The target is a bacterial DUF503 domain-containing protein: MVIGALLVDIHLPESCSLKAKRQHLRRLKDRLRNKLNVSIAEVGNNQLWQRTTVGICMIANEKRFVNQVLSKAVKQISEENGIVILDYSMEFF

The starting antibody Fv, with each chain numbered sequentially: VH: QVQLVQSGAEVKKPGASVKVSCKAFGYTFTDHVIHWVRQAPGQGLEWVGWILPGNGKKRYAQKFQGRVTMTRDTSISTAYMELSRLRSDDTAVYYCARGKGLSLDYMLSWGQGTMVTVSS VL: DIQMTQSPSSVSASVGDRVTIACQASQYISKFLNWYQQRPGKAPQLLIYKASTLQSGVPSRFSGSGSGTDFTLTINSLQPEDFATYYCQQGYNDLLTFGGGTKLEIK

Predicted starting complex, target first:
Amino acid sequence: MVIGALLVDIHLPESCSLKAKRQHLRRLKDRLRNKLNVSIAEVGNNQLWQRTTVGICMIANEKRFVNQVLSKAVKQISEENGIVILDYSMEFF
Amino acid sequence: QVQLVQSGAEVKKPGASVKVSCKAFGYTFTDHVIHWVRQAPGQGLEWVGWILPGNGKKRYAQKFQGRVTMTRDTSISTAYMELSRLRSDDTAVYYCARGKGLSLDYMLSWGQGTMVTVSS
Amino acid sequence: DIQMTQSPSSVSASVGDRVTIACQASQYISKFLNWYQQRPGKAPQLLIYKASTLQSGVPSRFSGSGSGTDFTLTINSLQPEDFATYYCQQGYNDLLTFGGGTKLEIK
Repeated sequence: MVIGALLVDIHLPESCSLKAKRQHLRRLKDRLRNKLNVSIAEVGNNQLWQRTTVGICMIANEKRFVNQVLSKAVKQISEENGIVILDYSMEFF
Repeated sequence: QVQLVQSGAEVKKPGASVKVSCKAFGYTFTDHVIHWVRQAPGQGLEWVGWILPGNGKKRYAQKFQGRVTMTRDTSISTAYMELSRLRSDDTAVYYCARGKGLSLDYMLSWGQGTMVTVSS
Repeated sequence: DIQMTQSPSSVSASVGDRVTIACQASQYISKFLNWYQQRPGKAPQLLIYKASTLQSGVPSRFSGSGSGTDFTLTINSLQPEDFATYYCQQGYNDLLTFGGGTKLEIK
């Protein structure tokens, strides 16, 4: 059993309000959940209009598979219009 | 081993354009951001912009908006930076640098630099 | 744009000395501050990222500290290969900026 955890630091350079940020993140989280078997939450910088930290996790039998899914999540986030990744990290348990 | 190999030195007249290439080796080109940074003789580092080779997403420093174009050719693992309407103060060494994956925070591997000289 | 101010612009020191270089951001940047070393005629190399984490292969005599707006690079027991120019760089947003550099010269 392997648990994977991914933290992603995100900048939203065009976000003009906390409401606009939350709407964008809701759409992002819904798209990720629809395509990947992952749990997703905003875990940091919740009060900032143009910054957030998103936590993503999953569980499976093999580290290689968990790594592949979390790497797909990073790629999908990087492709999202109106956001950029400042940093990310993965840990496996 | 990761390596970024840049095109050779260029001498240009004011008003011309220059296109510098940066060929990537030893890693999956589309998995890592490419930054461009320049350094005028005897001066500090100046960030020009970044490009994500996998999707072509890019941003430029405000100073270069309208004069710089960053592109890539994923079939040959090569990034390009083109600077137009050259001025004498564009004389500099131009570096490409690879980030850590898709993170935009910092630069890990640097090319050898390309000297661009703009003179009348 | 986030402006990065380095001080001093140059410093002379001897092998074995301890040197401290400061970097100040014009606004809050959390720990998204990186340090680079550039030897004459060479490309820059990453030394420290996220204010205090040493890049792989960097000697332990290098250390970084700070958060928010004020950051410090410290070199303990200078070696001959440490005479170079040092740059700070913020990565708090996707529009990166460098400090002006600090040239470390042999006394």

All structures and binding effects described here are computed predictions, and none has been tested experimentally.

## Step 1: VH S103A + VH D105G + VL Y92D

VH S103 hydrogen-bonds to target D87 and touches Y88, VH D105 sits near the like-charged D87, and VL Y92 rests against target R51. Is predicted binding preserved, improved, or reduced following VH S103A + VH D105G + VL Y92D?

It is improved, and this variant becomes the parent for the next step. VH A103 lies against target D87 and Y88, VH G105 keeps a backbone hydrogen bond to target L86, and VL D92 forms a salt bridge with target R51. VH K100 and Y106 now engage D87 too. Relief of charge repulsion is a plausible cause, though the mutations act together here.

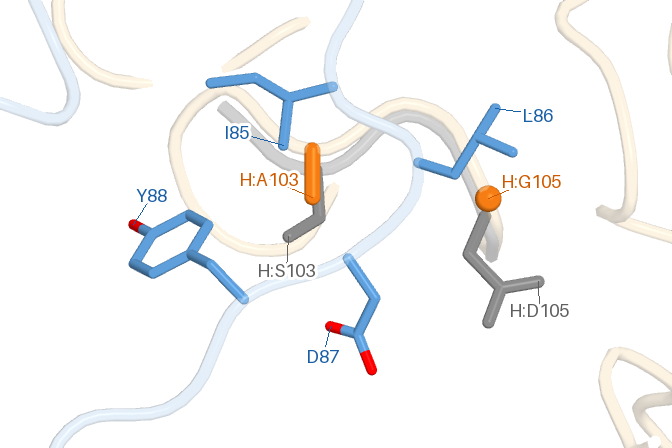
VH S103A + VH D105G, with old side chains in gray, new ones in orange, and target I85, L86, D87 and Y88 in blue. Dashes in these pictures mark polar contacts in a single prediction; only those that persist from model to model count as bonds in the text.

## Step 2: VL N93Y

VL N93 leans on target H11. Is the VL N93Y variant a poorer binder than the parent?

No, it is predicted to be equivalent, and the parent stays. Tyrosine meets the same histidine, so its extra bulk seems to add little.

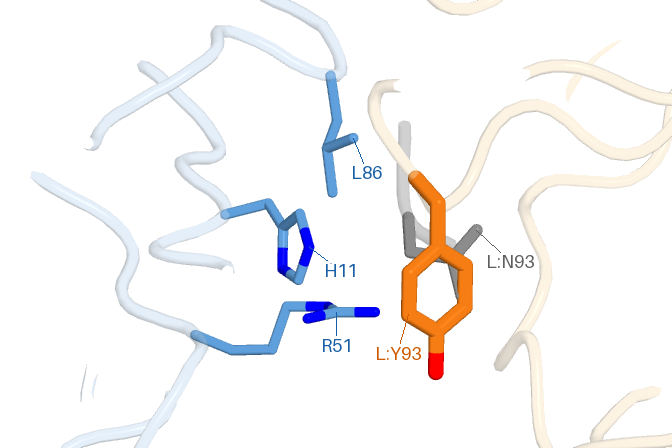
VL N93Y beside target H11, R51 and L86.

## Step 3: VH R59I

VH R59 only grazes target P13. If you tried VH R59I, what would you anticipate for binding?

Essentially no change is predicted, so arginine stays. Isoleucine makes no lasting contact with the target, suggesting that this position is peripheral.

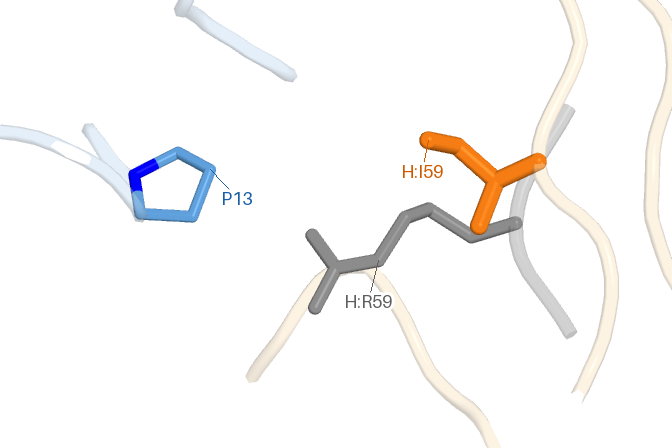
VH R59I near target P13.

## Step 4: VL F32E + VL D94S

VL F32 lies against target D9 and R51, and VL D94 against target V84. Is binding worse or better with VL F32E + VL D94S?

The prediction is worse, and the pair is dropped. VL S94 still touches V84. VL E32 pairs with R51 but also brings its negative charge close to D9, which may contribute to the loss.

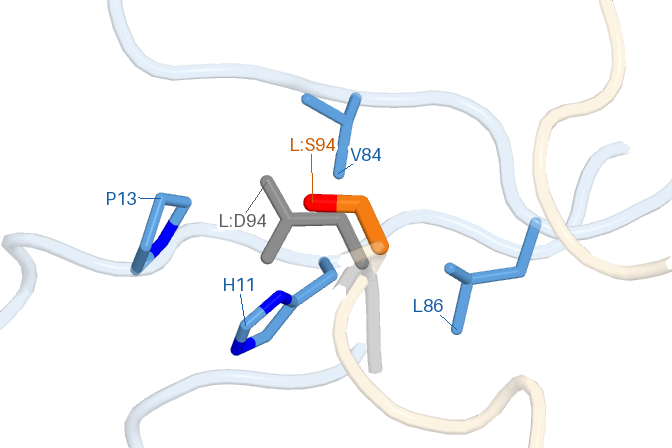
VL D94S with target H11, P13, V84 and L86.

## Step 5: VL D92Y

VL D92 holds target R51 through a salt bridge and a backbone hydrogen bond. Would VL D92Y hurt how this binder sticks?

No, it is predicted to help, and this becomes the parent. The restored tyrosine keeps the backbone bond and lies against R51, which apparently suits this spot better than a charge pair. The gain in step 1 therefore seems to belong to the VH mutations.

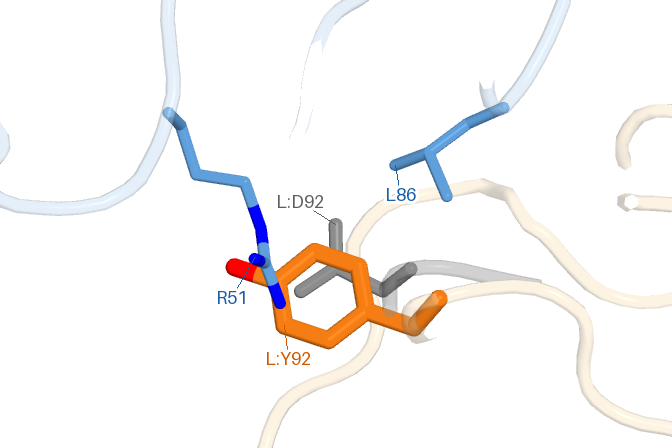
VL D92Y beside target R51 and L86.

## Step 6: VH L52W + VH L102I + VH L104K

On the target's helix, VH L52 brushes S78 and VH L102 covers V74, K75 and S78. VH L104 rests on V84 in a target strand. Is binding impaired by VH L52W + VH L102I + VH L104K?

Yes, predicted binding is severely impaired, and the parent stands. The new residues occupy similar places, but VH W50 loses target V84, and VH K57 loses its bonds to target S78 and E80. A charged lysine against hydrophobic V84 may be costly, though the other mutations could share the blame.

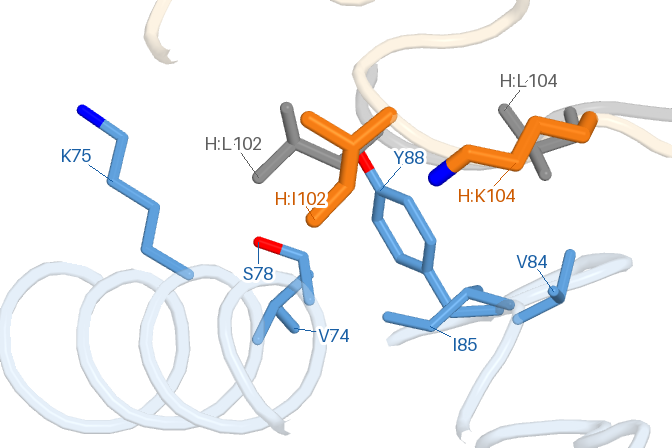
VH L102I + VH L104K with target V74, K75, S78, V84 and I85.

## Step 7: VH W50P + VH G101S + VL Y92N

VH W50 covers target V84, VH G101 skims target Y88, and VL Y92 meets target R51. Is binding preserved, improved, or reduced following VH W50P + VH G101S + VL Y92N?

It is predicted to be greatly reduced, and all three are discarded. The variant cannot be placed reliably on the target, so its contacts offer no explanation. Losing aromatic surface or distorting the backbone with proline could each matter.

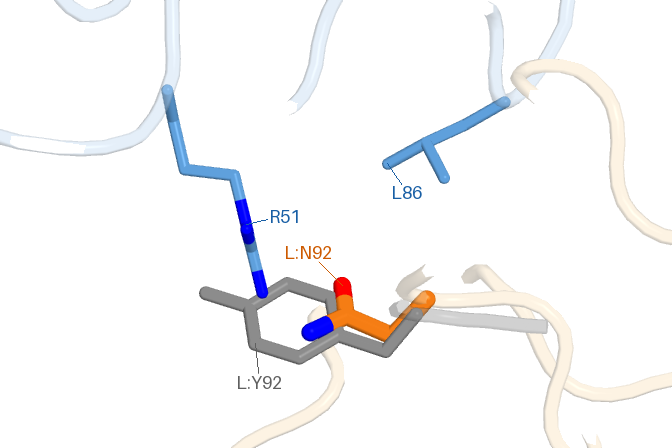
VL Y92N overlaid on the parent's pose, with target R51 and L86.

## Step 8: VL Y92F

VL Y92 contacts target R51 with both its side chain and its backbone. Is the VL Y92F variant a poorer binder than the parent?

Yes, it is predicted to be poorer, so tyrosine stays. Phenylalanine makes the same contacts with R51. The hydroxyl appears to matter, but those contacts do not show why.

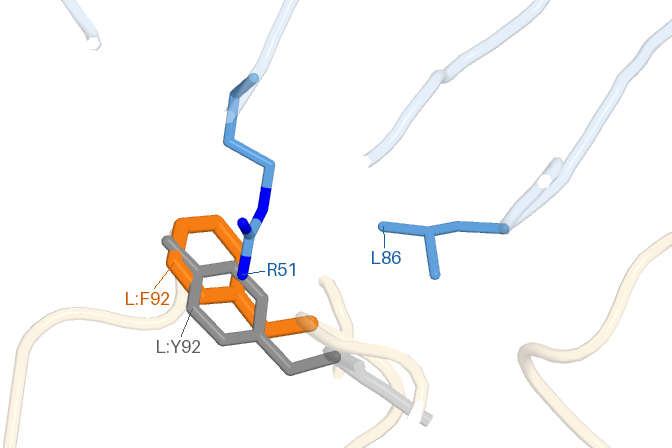
VL Y92F next to target R51 and L86.

## Step 9: VH T30Q + VH D31N + VH K57F

VH T30 and D31 lightly touch target K75, while VH K57 hydrogen-bonds to the target backbone at S78, E80 and I83. What would you anticipate from VH T30Q + VH D31N + VH K57F?

A decline in predicted binding, so the parent is kept. None of the new residues keeps hold of the target. The likeliest cost is at VH 57, since phenylalanine cannot donate hydrogen bonds to backbone carbonyls, but that mutation is not isolated here.

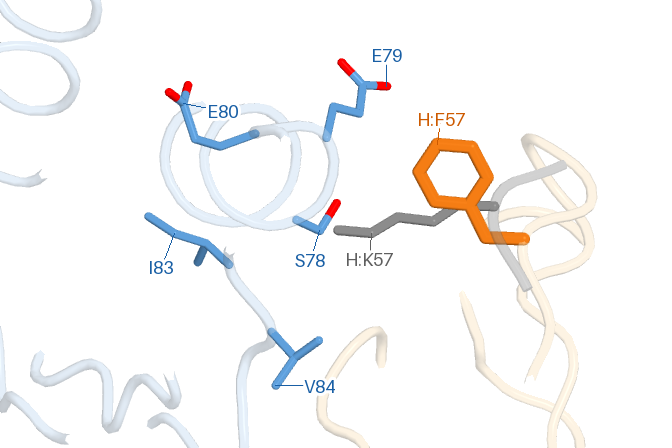
VH K57F with target S78, E79, E80, I83 and V84.

## Step 10: VH Y106R + VL F32D

VH Y106 touches and hydrogen-bonds to target D87, and VL F32 sits against target D9 and L86. Is binding worse or better with VH Y106R + VL F32D?

It is predicted to be better, making this the parent. VH R106 forms a salt bridge with D87, as VH K100 again does, and VL D32 forms one with target R51. Matching charges probably explains the gain. Unlike the longer glutamate in step 4, aspartate shows no close approach to the charge of target D9.

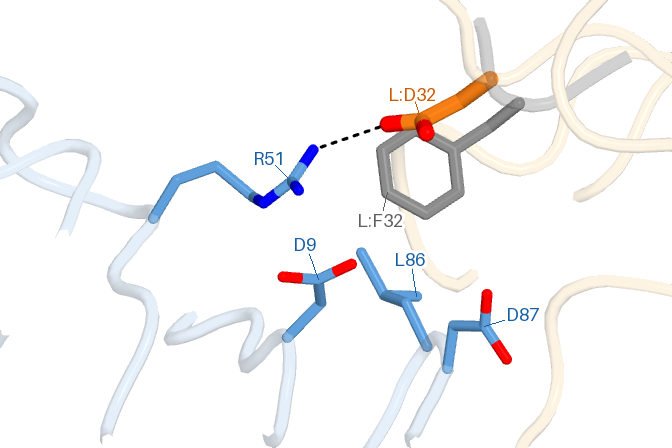
VL F32D among target D9, R51, L86 and D87.

## Step 11: VH R106T + VL G91N

VH R106 pairs with target D87, and VL G91 just reaches target L86. Would VH R106T + VL G91N hurt binding?

Yes, it is predicted to hurt, and neither is kept. VH T106 loses touch with the target, while VL N91 remains marginal. The missing salt bridge is the likely cause.

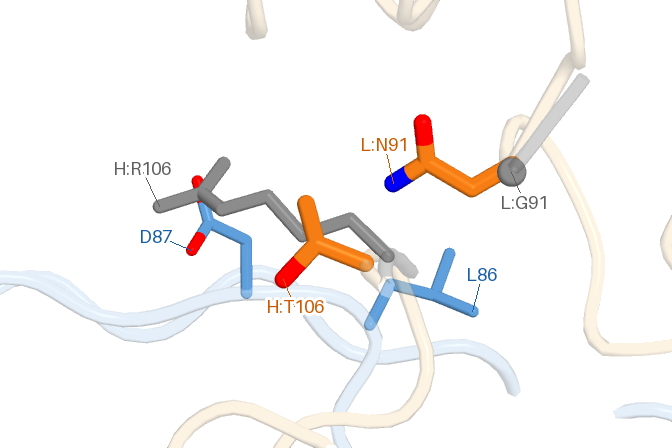
VH R106T + VL G91N near target L86 and D87.

## Step 12: VH A103L + VH G105F

VH A103 nestles against target D87 and Y88, and VH G105 bonds backbone to backbone with target L86. Is binding impaired by VH A103L + VH G105F?

Yes, the predicted loss is large, and the parent stays. Both positions keep their contacts, but VH K100 loses D87 and Y88, and VH L102 loses target K75. Bulky side chains this close to the target strand may displace the rest of the loop.

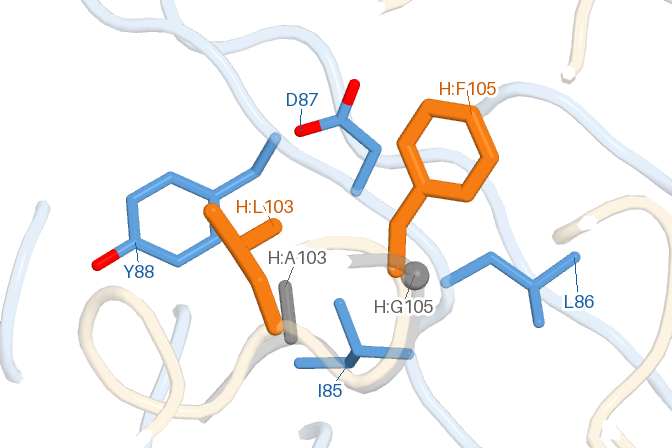
VH A103L + VH G105F along target I85, L86, D87 and Y88.

## Step 13: VL G91K

VL G91 makes only glancing contact with target L86. Is the VL G91K variant a poorer binder than the parent?

Yes, it is modeled as poorer, so glycine stays. The lysine gains a salt bridge to target D87, but VL K50 no longer rests against that residue. With D87 already surrounded by positive partners, another may simply crowd them.

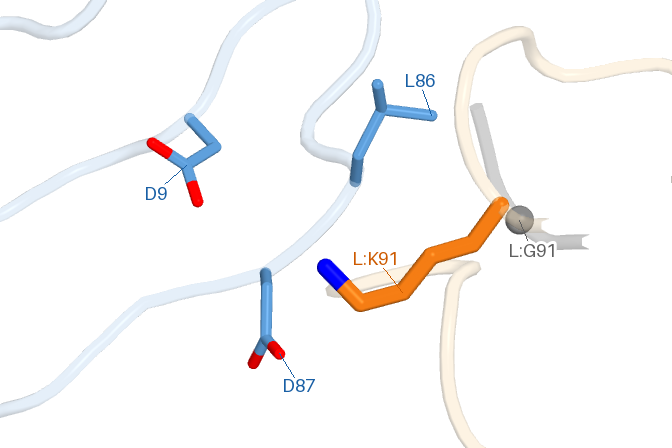
VL G91K with target D9, L86 and D87.

## Step 14: VH R59M + VH L102S + VH A103M

VH R59 grazes target P13, VH L102 lies on target K75 and S78, and VH A103 meets target D87 and Y88. If you tried VH R59M + VH L102S + VH A103M, what would you expect?

A steep decline in predicted binding, leaving the parent in place. No dependable bound arrangement emerges, so there are no contacts to interpret. Since VH 59 tolerates isoleucine, the CDR-H3 mutations at 102 and 103 are the stronger suspects.

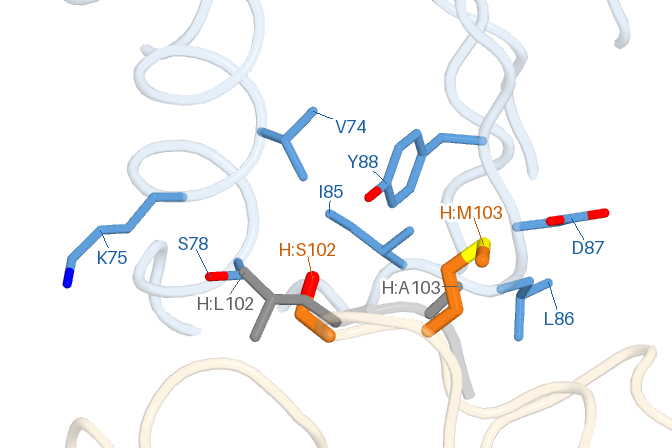
VH L102S + VH A103M with target V74, K75, S78, D87 and Y88.

## Step 15: VH R106L

VH R106 offers its positive charge to target D87. Is binding preserved, improved, or reduced following VH R106L?

Predicted binding is reduced, and arginine is retained. Leucine finds no stable contact and nothing else shifts, which supports a real contribution from the salt bridge.

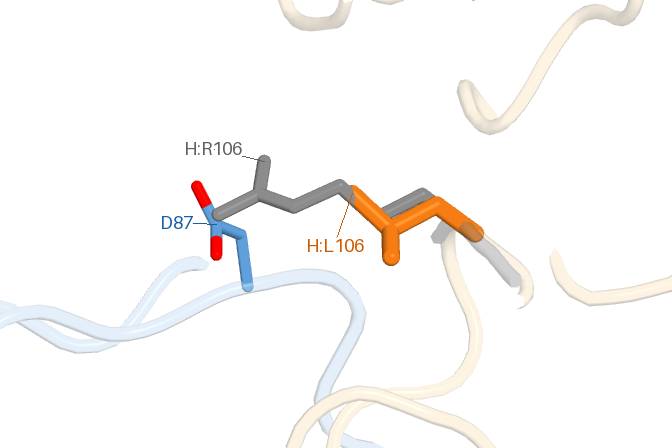
VH R106L beside target D87.

## Step 16: VH A103S + VL D94Y

VH A103 touches target D87 and Y88. VL D94 touches target V84 and makes a backbone hydrogen bond to target H11. Is binding worse or better with VH A103S + VL D94Y?

Neither: the prediction is about the same, and the parent stays. VH S103 adds contact with target I85, and VL Y94 spreads over target H11 and P13. Both seem to be accommodated, with no net benefit from the extra contact.

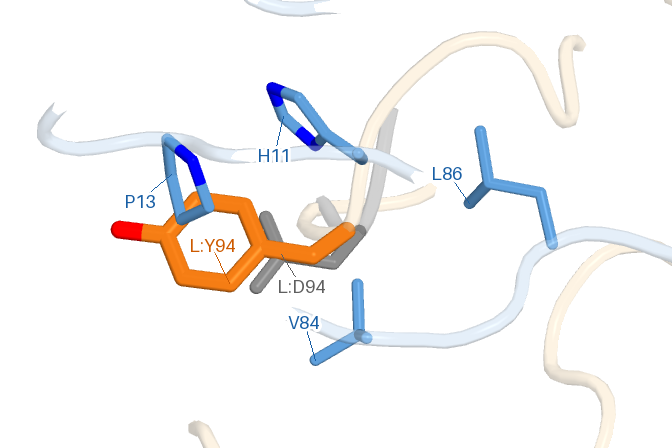
VL D94Y with target H11, P13, V84 and L86.

## Step 17: VH W50Y + VH L102S + VL Y92Q

VH W50 rests on target V84, VH L102 on the target helix, and VL Y92 on target R51. Would VH W50Y + VH L102S + VL Y92Q hurt how the binder sticks?

Yes, it is expected to hurt, and the set is dropped. VH Y50 and S102 only skim the target, and VL Q92 trades packing for a hydrogen bond to R51. VH K100 and VL K50 also lose their salt bridges to target D87. The smaller side chains probably loosen the fit.

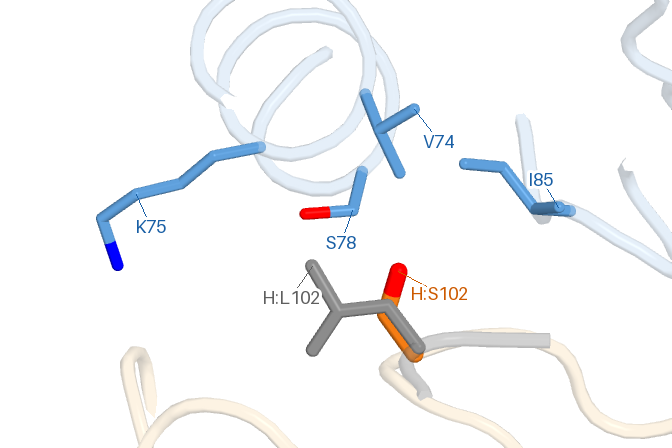
VH L102S near target V74, K75, S78 and I85.

## Step 18: VL N93D

VL N93 sits against target H11. Is binding impaired by VL N93D?

No, it is predicted to be preserved, and the parent is unchanged. Aspartate touches H11 just as asparagine and tyrosine do, suggesting a permissive position.

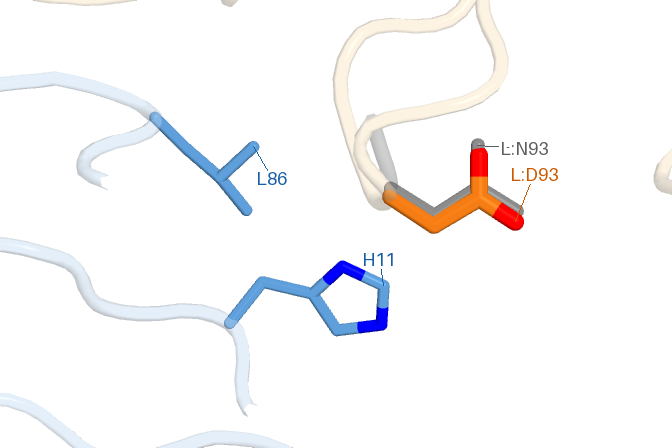
VL N93D beside target H11 and L86.

## What this target wants

The best design is the parent from step 10, which carries VH S103A + VH D105G + VH Y106R + VL F32D and is predicted to bind far better than the start: VH: QVQLVQSGAEVKKPGASVKVSCKAFGYTFTDHVIHWVRQAPGQGLEWVGWILPGNGKKRYAQKFQGRVTMTRDTSISTAYMELSRLRSDDTAVYYCARGKGLALGRMLSWGQGTMVTVSS VL: DIQMTQSPSSVSASVGDRVTIACQASQYISKDLNWYQQRPGKAPQLLIYKASTLQSGVPSRFSGSGSGTDFTLTINSLQPEDFATYYCQQGYNDLLTFGGGTKLEIK

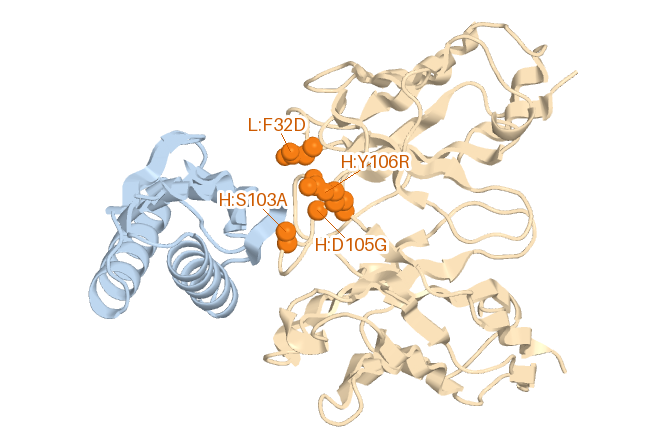
The final complex, with the target in pale blue, the binder in pale orange, and side chains that differ from the start as orange spheres.

The predictions favor a CDR-H3 that runs along the target's strand, with VH L104 and G105 bonding to the backbone of target I85 and L86. Small residues suit this stretch: alanine or perhaps serine at VH 103, and glycine at VH 105. Around it, the better designs keep hydrophobic VH W50 and L104 on target V84, VH L102 on the target helix, and VH K57 donating hydrogen bonds to the nearby target backbone. These preferences all come from combined mutations.

The predictions also favor well-placed charges. Target D87 is met by VH K100, VH R106 and VL K50, while target R51 takes a short acid at VL 32 and a tyrosine at VL 92. Single mutations support VH R106 and VL Y92 most directly, and show some freedom at VH 59 and VL 93.

The changes to avoid, by the same predictions, are an acid at VH 105, bulk at VH 103 and 105 together, lysine at VL 91, and combinations that shrink or charge the hydrophobic anchors. An added salt bridge is not enough by itself, since at both VL 91 and VL 92 the uncharged residue is predicted to bind better.